The target is an EthD domain-containing protein.

Target sequence: MTESQPKREALLALTNPVEGKDAEFKEWYWGTHIPEILALPGFVAARRYRAADSAPDGPHRYTTIYEVEGSATEALDRLFTAGLGMSDTLDLTTLVMIPLVAEG

Starting nanobody binder, numbered sequentially along the chain: QVQLQESGGGLVQPGGSLRLSCAASGSFLGIGFRGWYRQAPGKQREQVATIYKGGTTEYADSVKGRFTISRDNAKNTVYLQMNSLKPEDTAVYYCNAFLEGLDGIYRTSWGQGTQVTVSS

Folding the sequences together gives this model.
């Protein structure tokens, strides 16, 4: 492998469903929202996680890690500029998004 | 810290109009989206309108055609023009913003709310 790859960064999305809306949230988030995000320039992949059973009291039930080609900060700007709709099943009061760069 | 301050609420007759304002102050690096939510007594808070960084807007079906969200980026202020008001629009209206703090993390911030009452 002699060709360099573009530097990959990541975007961490920490989410909770609105109380009582777990199933509707997952249906929308996995079925609609993640695919819409992956259609935006720079978003390469999404890996979905839920809180481990051994850590039930963590602040977020679901985490998505987006693999980003190029700058995560610029990708997040494109996400906000695209104006993708939000489901009312997503708890906005606890939503957190963090751009990340590779450390090695 | 970021503070959001709503203004413009009040008592109005059915069919009337109000203009809500929300000014953001404090330290932040960027804005992802801003919007308005409302909460009537005994109900959950519901989305009314959102304006995204690129200017795209989104509205609840119950207010489409009657409410308009807009912004003045120089003043870090978002507005909600509310026309043809109905008793069903009675609620506390909250401004929100999804903001990049100085730590680089995007979180939701909320205002304290302003009461809108539509009654004859």
């Amino acid at each position: 492998m002699t060709e360099s790859q573009p530097k990959r960064e990541a975007l961490l999305a920490l989410t909770n469903p609105v109380e009582g809306k777990d199933a509707e949230f997952k249906e929308w988030y996995w079925g609609t929202h993640i695919p819409e995000i992956l259609a935006l320039p720079g978003f390469v992949a999404a890996r979905r996680y839920r809180a481990a059973d051994s850590a039930p009291d963590g602040p977020h039930r679901y985490t998505t890690i987006y693999e980003v080609e190029g700058s995560a900060t610029e990708a997040l700007d494109r996400l906000f500029t695209a104006g993708l709709g939000m489901s009312d099943t997503l708890d906005l009061t606890t939503l957190v998004m963090i751009p990340l760069v590779a450390e090695g | 810290q970021v503070q959001l301050q709503e203004s413009g609420g009040g008592l109005v007759q059915p069919g009337g109009s109000l203009r809500l304002s929300c000014a953001a102050s404090g330290s932040f690096l960027g804005i992802g989206f801003r919007g308005w939510y409302r909460q009537a007594p005994g109900k959950q808070r519901e989305q009314v309108a959102t304006i995204y960084k690129g200017g795209t807007t989104e509205y609840a079906d119950s207010v489409k055609g009657r409410f308009t969200i807009s912004r003045d980026n120089a003043k870090n202020t978002v507005y909600l023009q509310m026309n043809s008001l109905k008793p069903e629009d009675t609620a506390v209206y909250y401004c929100n913003a999804f903001l990049e703090g100085l730590d680089g993390i995007y979180r939701t911030s909320w205002g304290q709310g302003t009461q809108v009452t539509v009654s004859s």

All structures and binding effects here are computed estimates that only experiments could confirm.

## Round 1

The binder's F98, in CDR3, rests against target F80, L95 and M97. What follows from editing F to M at position 98?

Prediction: The edit is predicted to impair binding, so the starting design remains the current lead. Methionine keeps target F80 and L95 but loses M97, and the hydrogen bond from binder T108 shifts from the backbone of target L92 to T93. A flexible chain probably fills this hydrophobic patch less well than a broad ring.

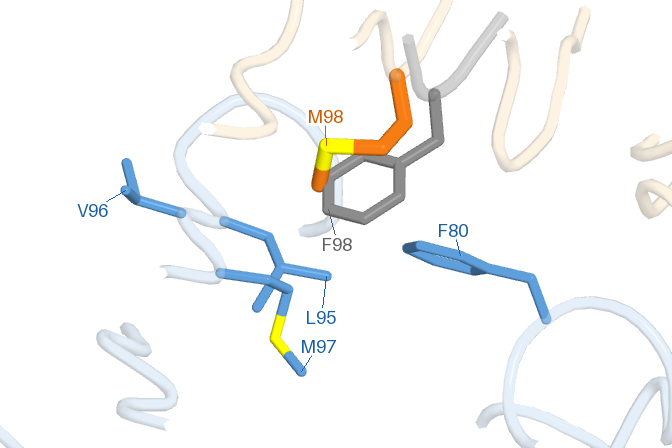
F to M at position 98, with the old side chain gray, the new one orange and target F80, L95, V96 and M97 blue. Only one of the repeated predictions is pictured each time, with dashes for its possible hydrogen bonds; some don't hold up in repeat predictions, and the text doesn't count them.

## Round 2

In CDR2, binder G54 grazes target F80 and T81. In CDR3, N96 brushes target L92, while Y106 contacts target L76 and F80 and forms a backbone hydrogen bond with M97. What if we edit G to A at position 54, N to S at 96, F to M at 98 and Y to P at 106?

Prediction: Predicted affinity is far lower, and no reliable pose emerges. Proline lacks both an aromatic ring and a backbone NH, which may matter, but the edits cannot be separated.

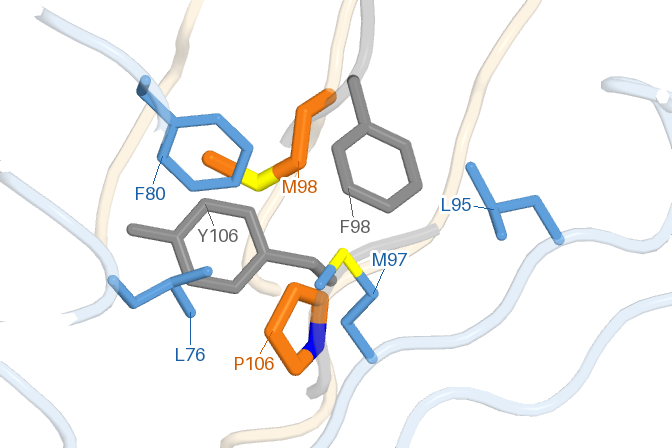
Y to P at 106 and F to M at 98, overlaid on the earlier pose beside target L76, F80 and M97.

## Round 3

In CDR2, binder Y52 touches target G83 and hydrogen-bonds to the L84 backbone, while binder K53 contacts target F80 and forms a salt bridge with D77. How about Y to R at position 52, K to N at 53, G to W at 54 and F to W at 98?

Prediction: The set is predicted to be strongly deleterious, leaving the binder's placement uncertain. Losing the salt bridge and crowding CDR2 are plausible causes.

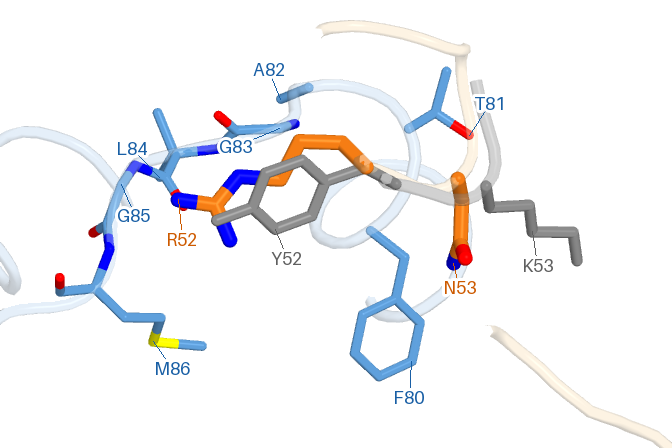
Y to R at 52 and K to N at 53, overlaid on the earlier pose near target F80, G83 and L84.

## Round 4

Binder T56, in CDR2, lies against target G83. What does T to I at position 56 do?

Prediction: Predicted affinity increases, and this variant becomes the current lead. Isoleucine reaches target A82 as well as G83, suggesting that its larger nonpolar side chain covers more of this surface.

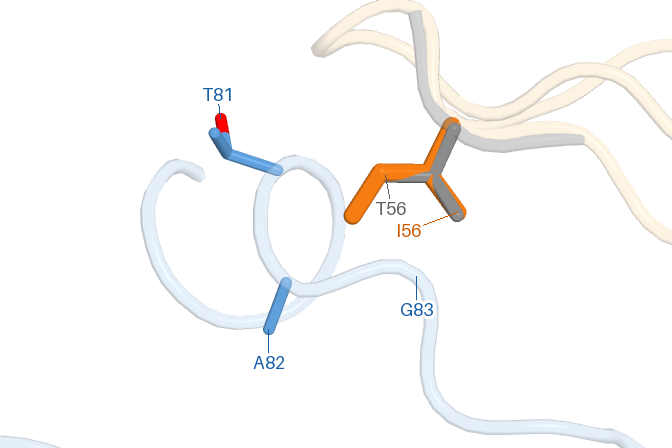
T to I at 56 beside target T81, A82 and G83.

## Round 5

Binder F98 and Y106 both press on target F80 and M97, while binder G54 skims target T81. What comes of G to L at position 54, F to W at 98 and Y to L at 106?

Prediction: These edits are predicted to destabilize the complex greatly. Without a dependable pose, contacts cannot show which is responsible.

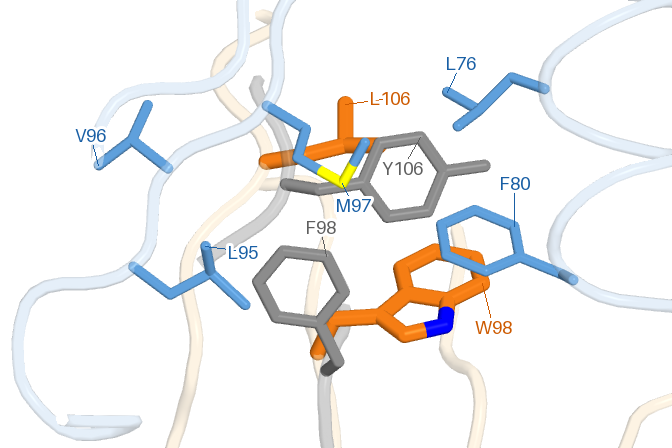
Y to L at 106 and F to W at 98, placed on the earlier pose near target L76, F80 and M97.

## Round 6

Binder I56 covers target A82 and G83. In CDR3, G104 brushes target M97 and P99, and Y106 meets target L76, F80 and M97. What about I to N at position 56, G to A at 104 and Y to F at 106?

Prediction: Predicted affinity decreases sharply, with no trustworthy pose. Even modest edits might restrict a loop or remove a useful hydroxyl, though neither explanation is isolated here.

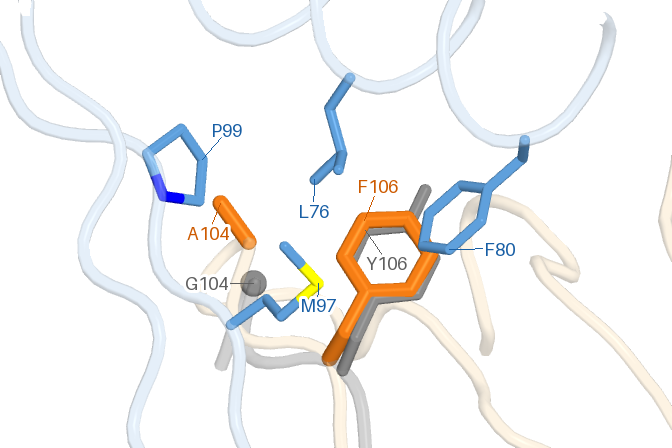
Y to F at 106 and G to A at 104 near target L76, F80, M97 and P99.

## Round 7

In CDR3, binder I105 contacts target I98, and binder T108 touches target L92 and hydrogen-bonds to its backbone. How does the design fare with G to D at position 54, F to Y at 98, I to L at 105 and T to I at 108?

Prediction: The combination is predicted to impair binding severely, and its contacts are unresolved. Placing new polar groups near the hydrophobic target F80 could contribute.

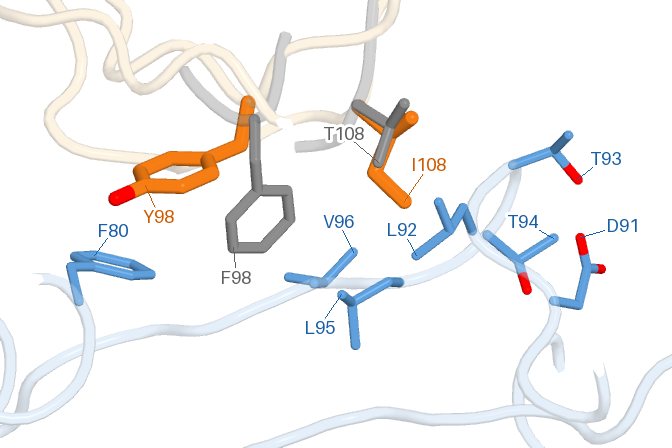
F to Y at 98 and T to I at 108, overlaid on the earlier pose near target F80, L92 and L95.

## Round 8

Binder G54 and I56 face the target stretch from F80 to G83, and binder F98 sits against target F80, L95 and M97. What results from G to S at position 54, I to P at 56 and F to H at 98?

Prediction: Predicted affinity is much lower, and the binder cannot be placed reliably. Proline may distort CDR2, and histidine may be too polar for its surroundings.

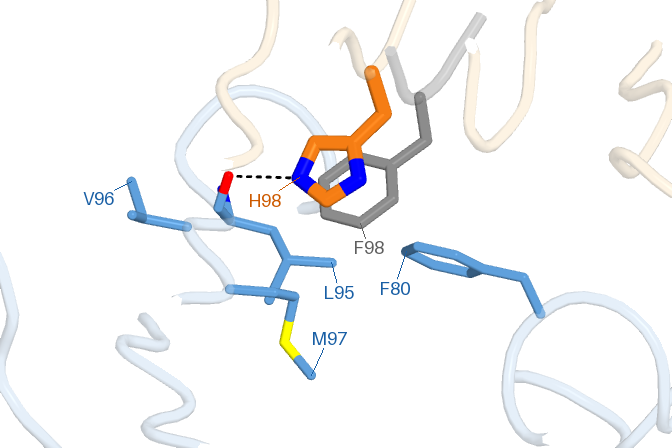
F to H at 98 among target F80, L95, V96 and M97.

## Round 9

Binder T50 (CDR2) and E100 (CDR3) make no consistent target contact. Binder I56 touches target A82 and G83, and binder T108 bonds to the target L92 backbone. What if we edit T to L at position 50, I to T at 56, E to L at 100 and T to S at 108?

Prediction: Together these are predicted to improve binding, and all enter the current lead, undoing the edit of round 4. Binder L50 grazes target L92, L100 stays out of steady contact, and T56 sits more loosely. Binder S108 keeps the hydrogen bond and touches target T93, while binder F33 trades target M86 for L92. Repacking around target L92 may explain the gain, but no single edit can be credited.

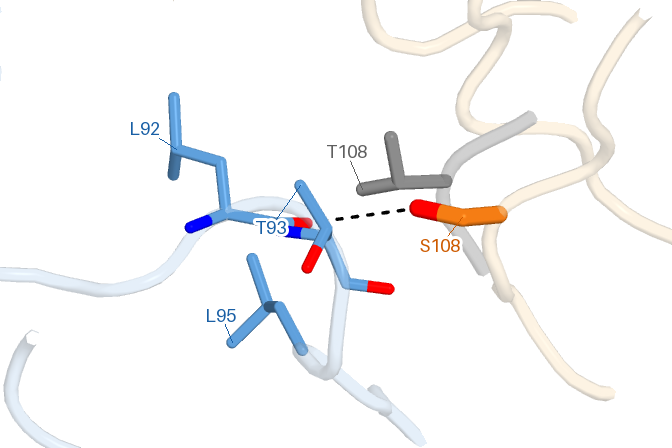
T to S at 108 beside target L92, T93 and L95.

## Round 10

In CDR1, binder G32 skims target F80 and binder R34 has no lasting contact. Binder Y52 meets target G83 and M86 and bonds to the L84 backbone. What is the effect of G to Q at position 32, R to M at 34 and Y to F at 52?

Prediction: The trio is predicted to stabilize the complex and joins the current lead. Binder Q32 lies against target L76 and F80 and hydrogen-bonds to D77. Binder F52 now contacts target F80 and M86, while binder M34 makes no steady contact. The new packing around target F80 may outweigh the losses, which include the hydrogen bonds to target L84 and L92.

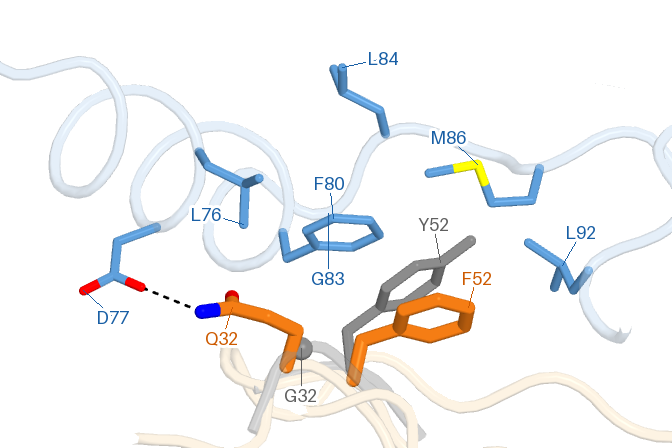
Y to F at 52 and G to Q at 32 near target L76, D77, F80 and M86.

## Round 11

Binder T56 touches target G83, binder E58 (CDR2) hydrogen-bonds to the target M86 backbone, and binder I105 contacts target I98. What follows from T to D at position 56, E to L at 58 and I to L at 105?

Prediction: The set is predicted to be neutral and is not kept. Aspartate still touches target G83. Binder L58 loses the hydrogen bond, but L105 adds target V96, and binder G54 gains a backbone bond to target F80. Gains and losses may cancel.

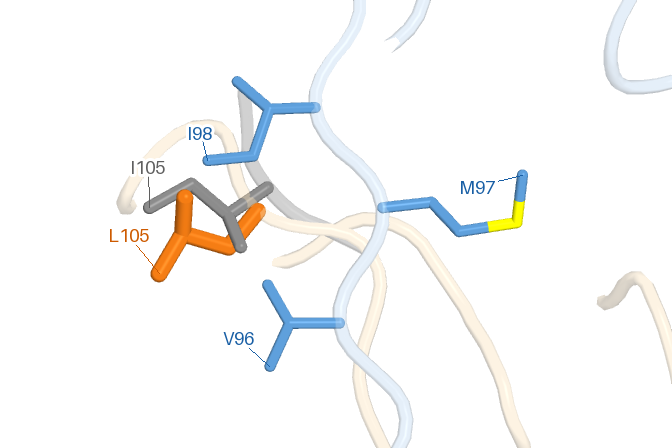
I to L at 105 beside target V96, M97 and I98.

## Round 12

Binder I105 rests on target I98, whereas binder G54, G104 and S108 only brush the target, near T81, P99 and L92 respectively. How about G to H at position 54, G to S at 104, I to R at 105 and S to R at 108?

Prediction: This is predicted to be highly deleterious, with no credible pose. Long, charged arginines may suit these largely nonpolar surfaces poorly, though either glycine edit could also be costly.

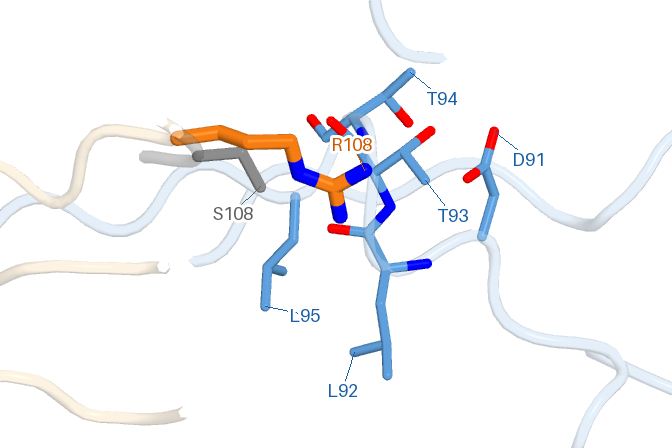
S to R at 108, set on the earlier pose near target L92, T93 and L95.

## Round 13

Binder G54 makes only glancing contact with target F80 and T81. What does G to Y at position 54 do alone?

Prediction: Predicted affinity decreases steeply. Tyrosine settles against target T81 and binder S108 gains hydrogen bonds, but binder F52 loses target M86. The contacts do not readily explain so large a drop. Glycine may permit a turn or close approach that a side chain disturbs.

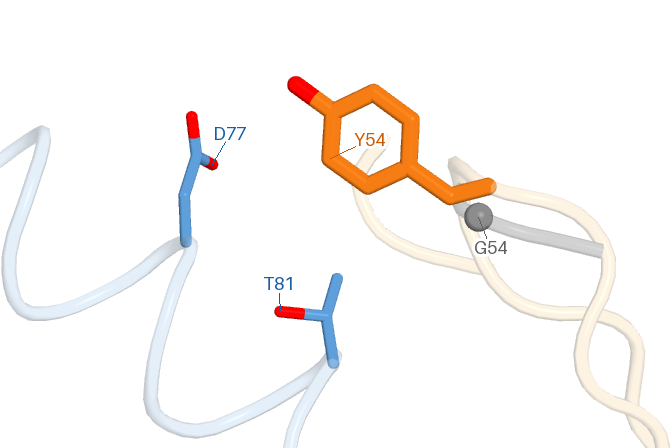
G to Y at 54 near target D77 and T81, with the old binder laid onto the new pose.

## Round 14

Binder F52 contacts target F80 and M86, binder T56 meets target G83, and binder R107 (CDR3) grazes target L95 and V96. What happens with F to N at position 52, T to V at 56 and R to P at 107?

Prediction: The edits are predicted to destabilize the complex severely, and no pose is dependable. Removing the ring or constraining CDR3 with proline could each contribute.

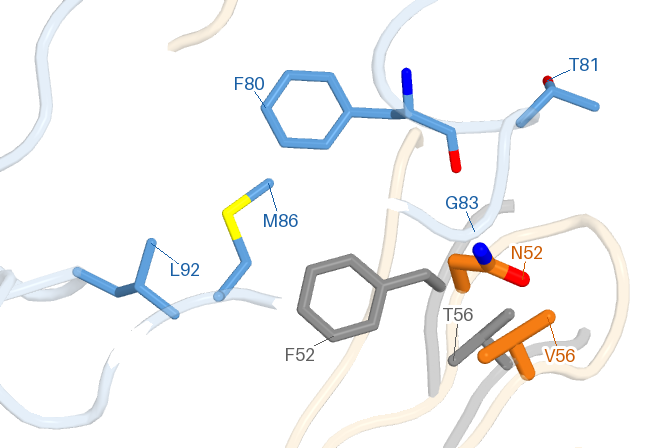
F to N at 52 and T to V at 56, overlaid on the earlier pose near target F80, G83 and M86.

## Round 15

Binder G54, T56 and E58 run along target T81, G83 and M86, and binder G104 skims target P99. What comes of G to T at position 54, T to N at 56, E to Q at 58 and G to P at 104?

Prediction: Predicted affinity is far lower. Binder T54 contacts target T81, but N56, Q58 and P104 make only light contact, and the hydrogen bond to target M86 disappears. Given round 13, losing binder G54 is a likely contributor.

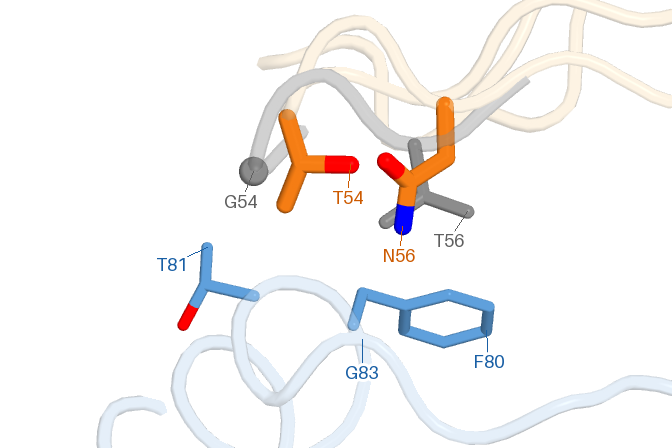
G to T at 54 and T to N at 56 beside target F80, T81 and G83.

## Round 16

Binder Y106 lies against target L76, M97 and P99, and binder S108 brushes target L92, T93 and L95. What if G to Y at position 54 accompanies Y to K at 106 and S to R at 108?

Prediction: The combination is predicted to impair binding greatly, with no reliable pose. The edit at 54 is already costly alone, so little can be inferred about the added charges.

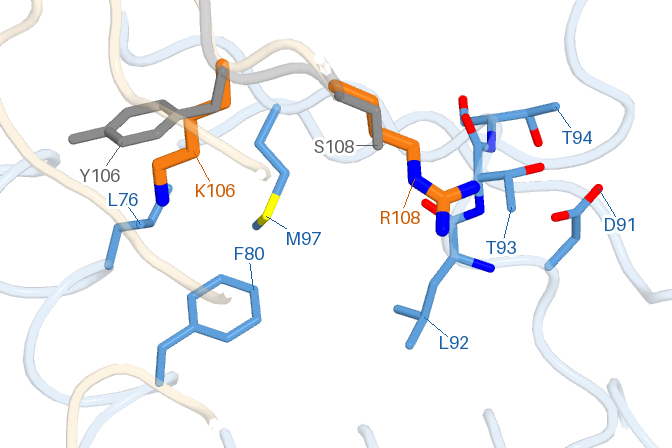
Y to K at 106 and S to R at 108, placed on the earlier pose near target L76, L92 and M97.

## Round 17

Binder F98 presses on target F80, L95 and M97, while binder G54, G104 and R107 lightly touch target T81, P99 and V96. What results from G to N at position 54, F to L at 98, G to Y at 104 and R to Y at 107?

Prediction: Predicted affinity decreases greatly, and the new contacts are uncertain. Earlier single edits suggest that losing binder G54 and the ring at 98 both contribute.

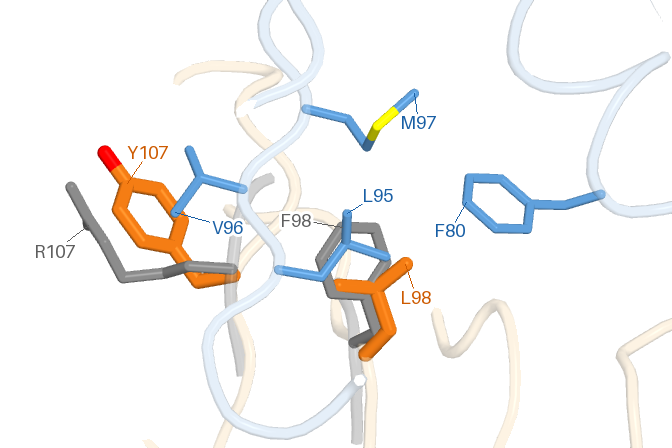
F to L at 98 and R to Y at 107 near target F80, L95, V96 and M97.

## Round 18

With binder F98 still against target F80, L95 and M97, what does F to W at position 98 do alone?

Prediction: Predicted affinity is about unchanged, so the current lead keeps phenylalanine. Tryptophan retains those contacts, adds target L76 and V96, and hydrogen-bonds to the L95 backbone. The patch seems to accept either aromatic, and the cost of fitting the larger one may offset its extra contacts.

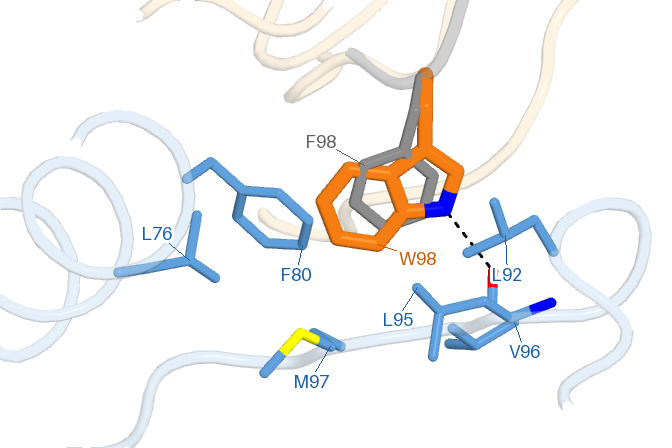
F to W at 98 among target L76, F80, L95, V96 and M97.

## Round 19

The ring of binder F52 rests on target F80 and M86. How does F to D at position 52 fare?

Prediction: The edit is predicted to be deleterious and is dropped. Aspartate only grazes target F80 and G83, and binder Q32 loses target L76. A short, charged side chain is probably a poor cover for this hydrophobic surface.

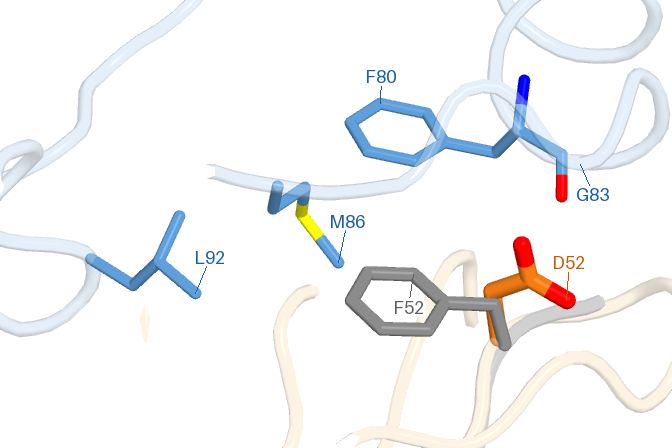
F to D at 52 near target F80, G83, M86 and L92.

## The overall best design

The design from round 10 finishes best: QVQLQESGGGLVQPGGSLRLSCAASGSFLGIQFMGWYRQAPGKQREQVALIFKGGTTEYADSVKGRFTISRDNAKNTVYLQMNSLKPEDTAVYYCNAFLLGLDGIYRSSWGQGTQVTVSS

Its modelled interface is confident, and its predicted affinity is far higher than the starting design's. It carries G to Q at position 32, R to M at 34, T to L at 50, Y to F at 52, E to L at 100 and T to S at 108.

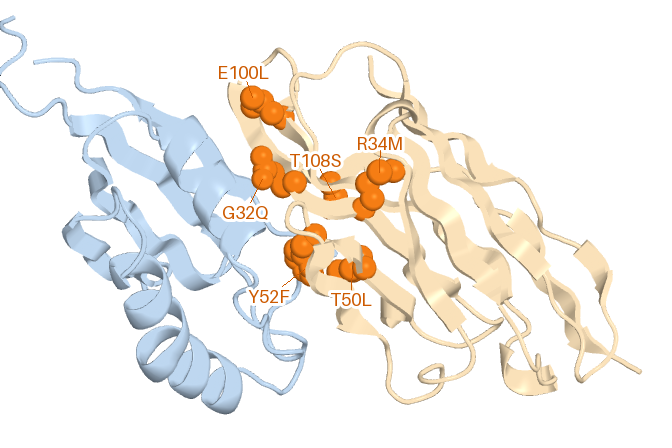
The final complex, with the target pale blue, the binder pale orange and side chains that differ from the start as orange spheres.

## What the predictions favor

The predictions favor a binder that surrounds target F80 and its hydrophobic neighbors with aromatic rings: F33, F52, and phenylalanine or tryptophan at 98. Binder I105 and Y106 cover the target strand from M97 to P99, with a backbone hydrogen bond to M97, while framework Y37 and W110 contact target T93. Polar contacts complete the modelled interface, with binder Q32 and K53 engaging target D77 and binder E58 bonding to the target M86 backbone.

They also favor keeping binder G54. Every variant replacing it has much lower predicted affinity, although only tyrosine is tested alone. Binder position 56 appears more tolerant. The predictions argue against aspartate at 52 and methionine at 98 and, less certainly because those edits come in groups, against prolines in the contacting loops or new positive charges at 105, 106 and 108.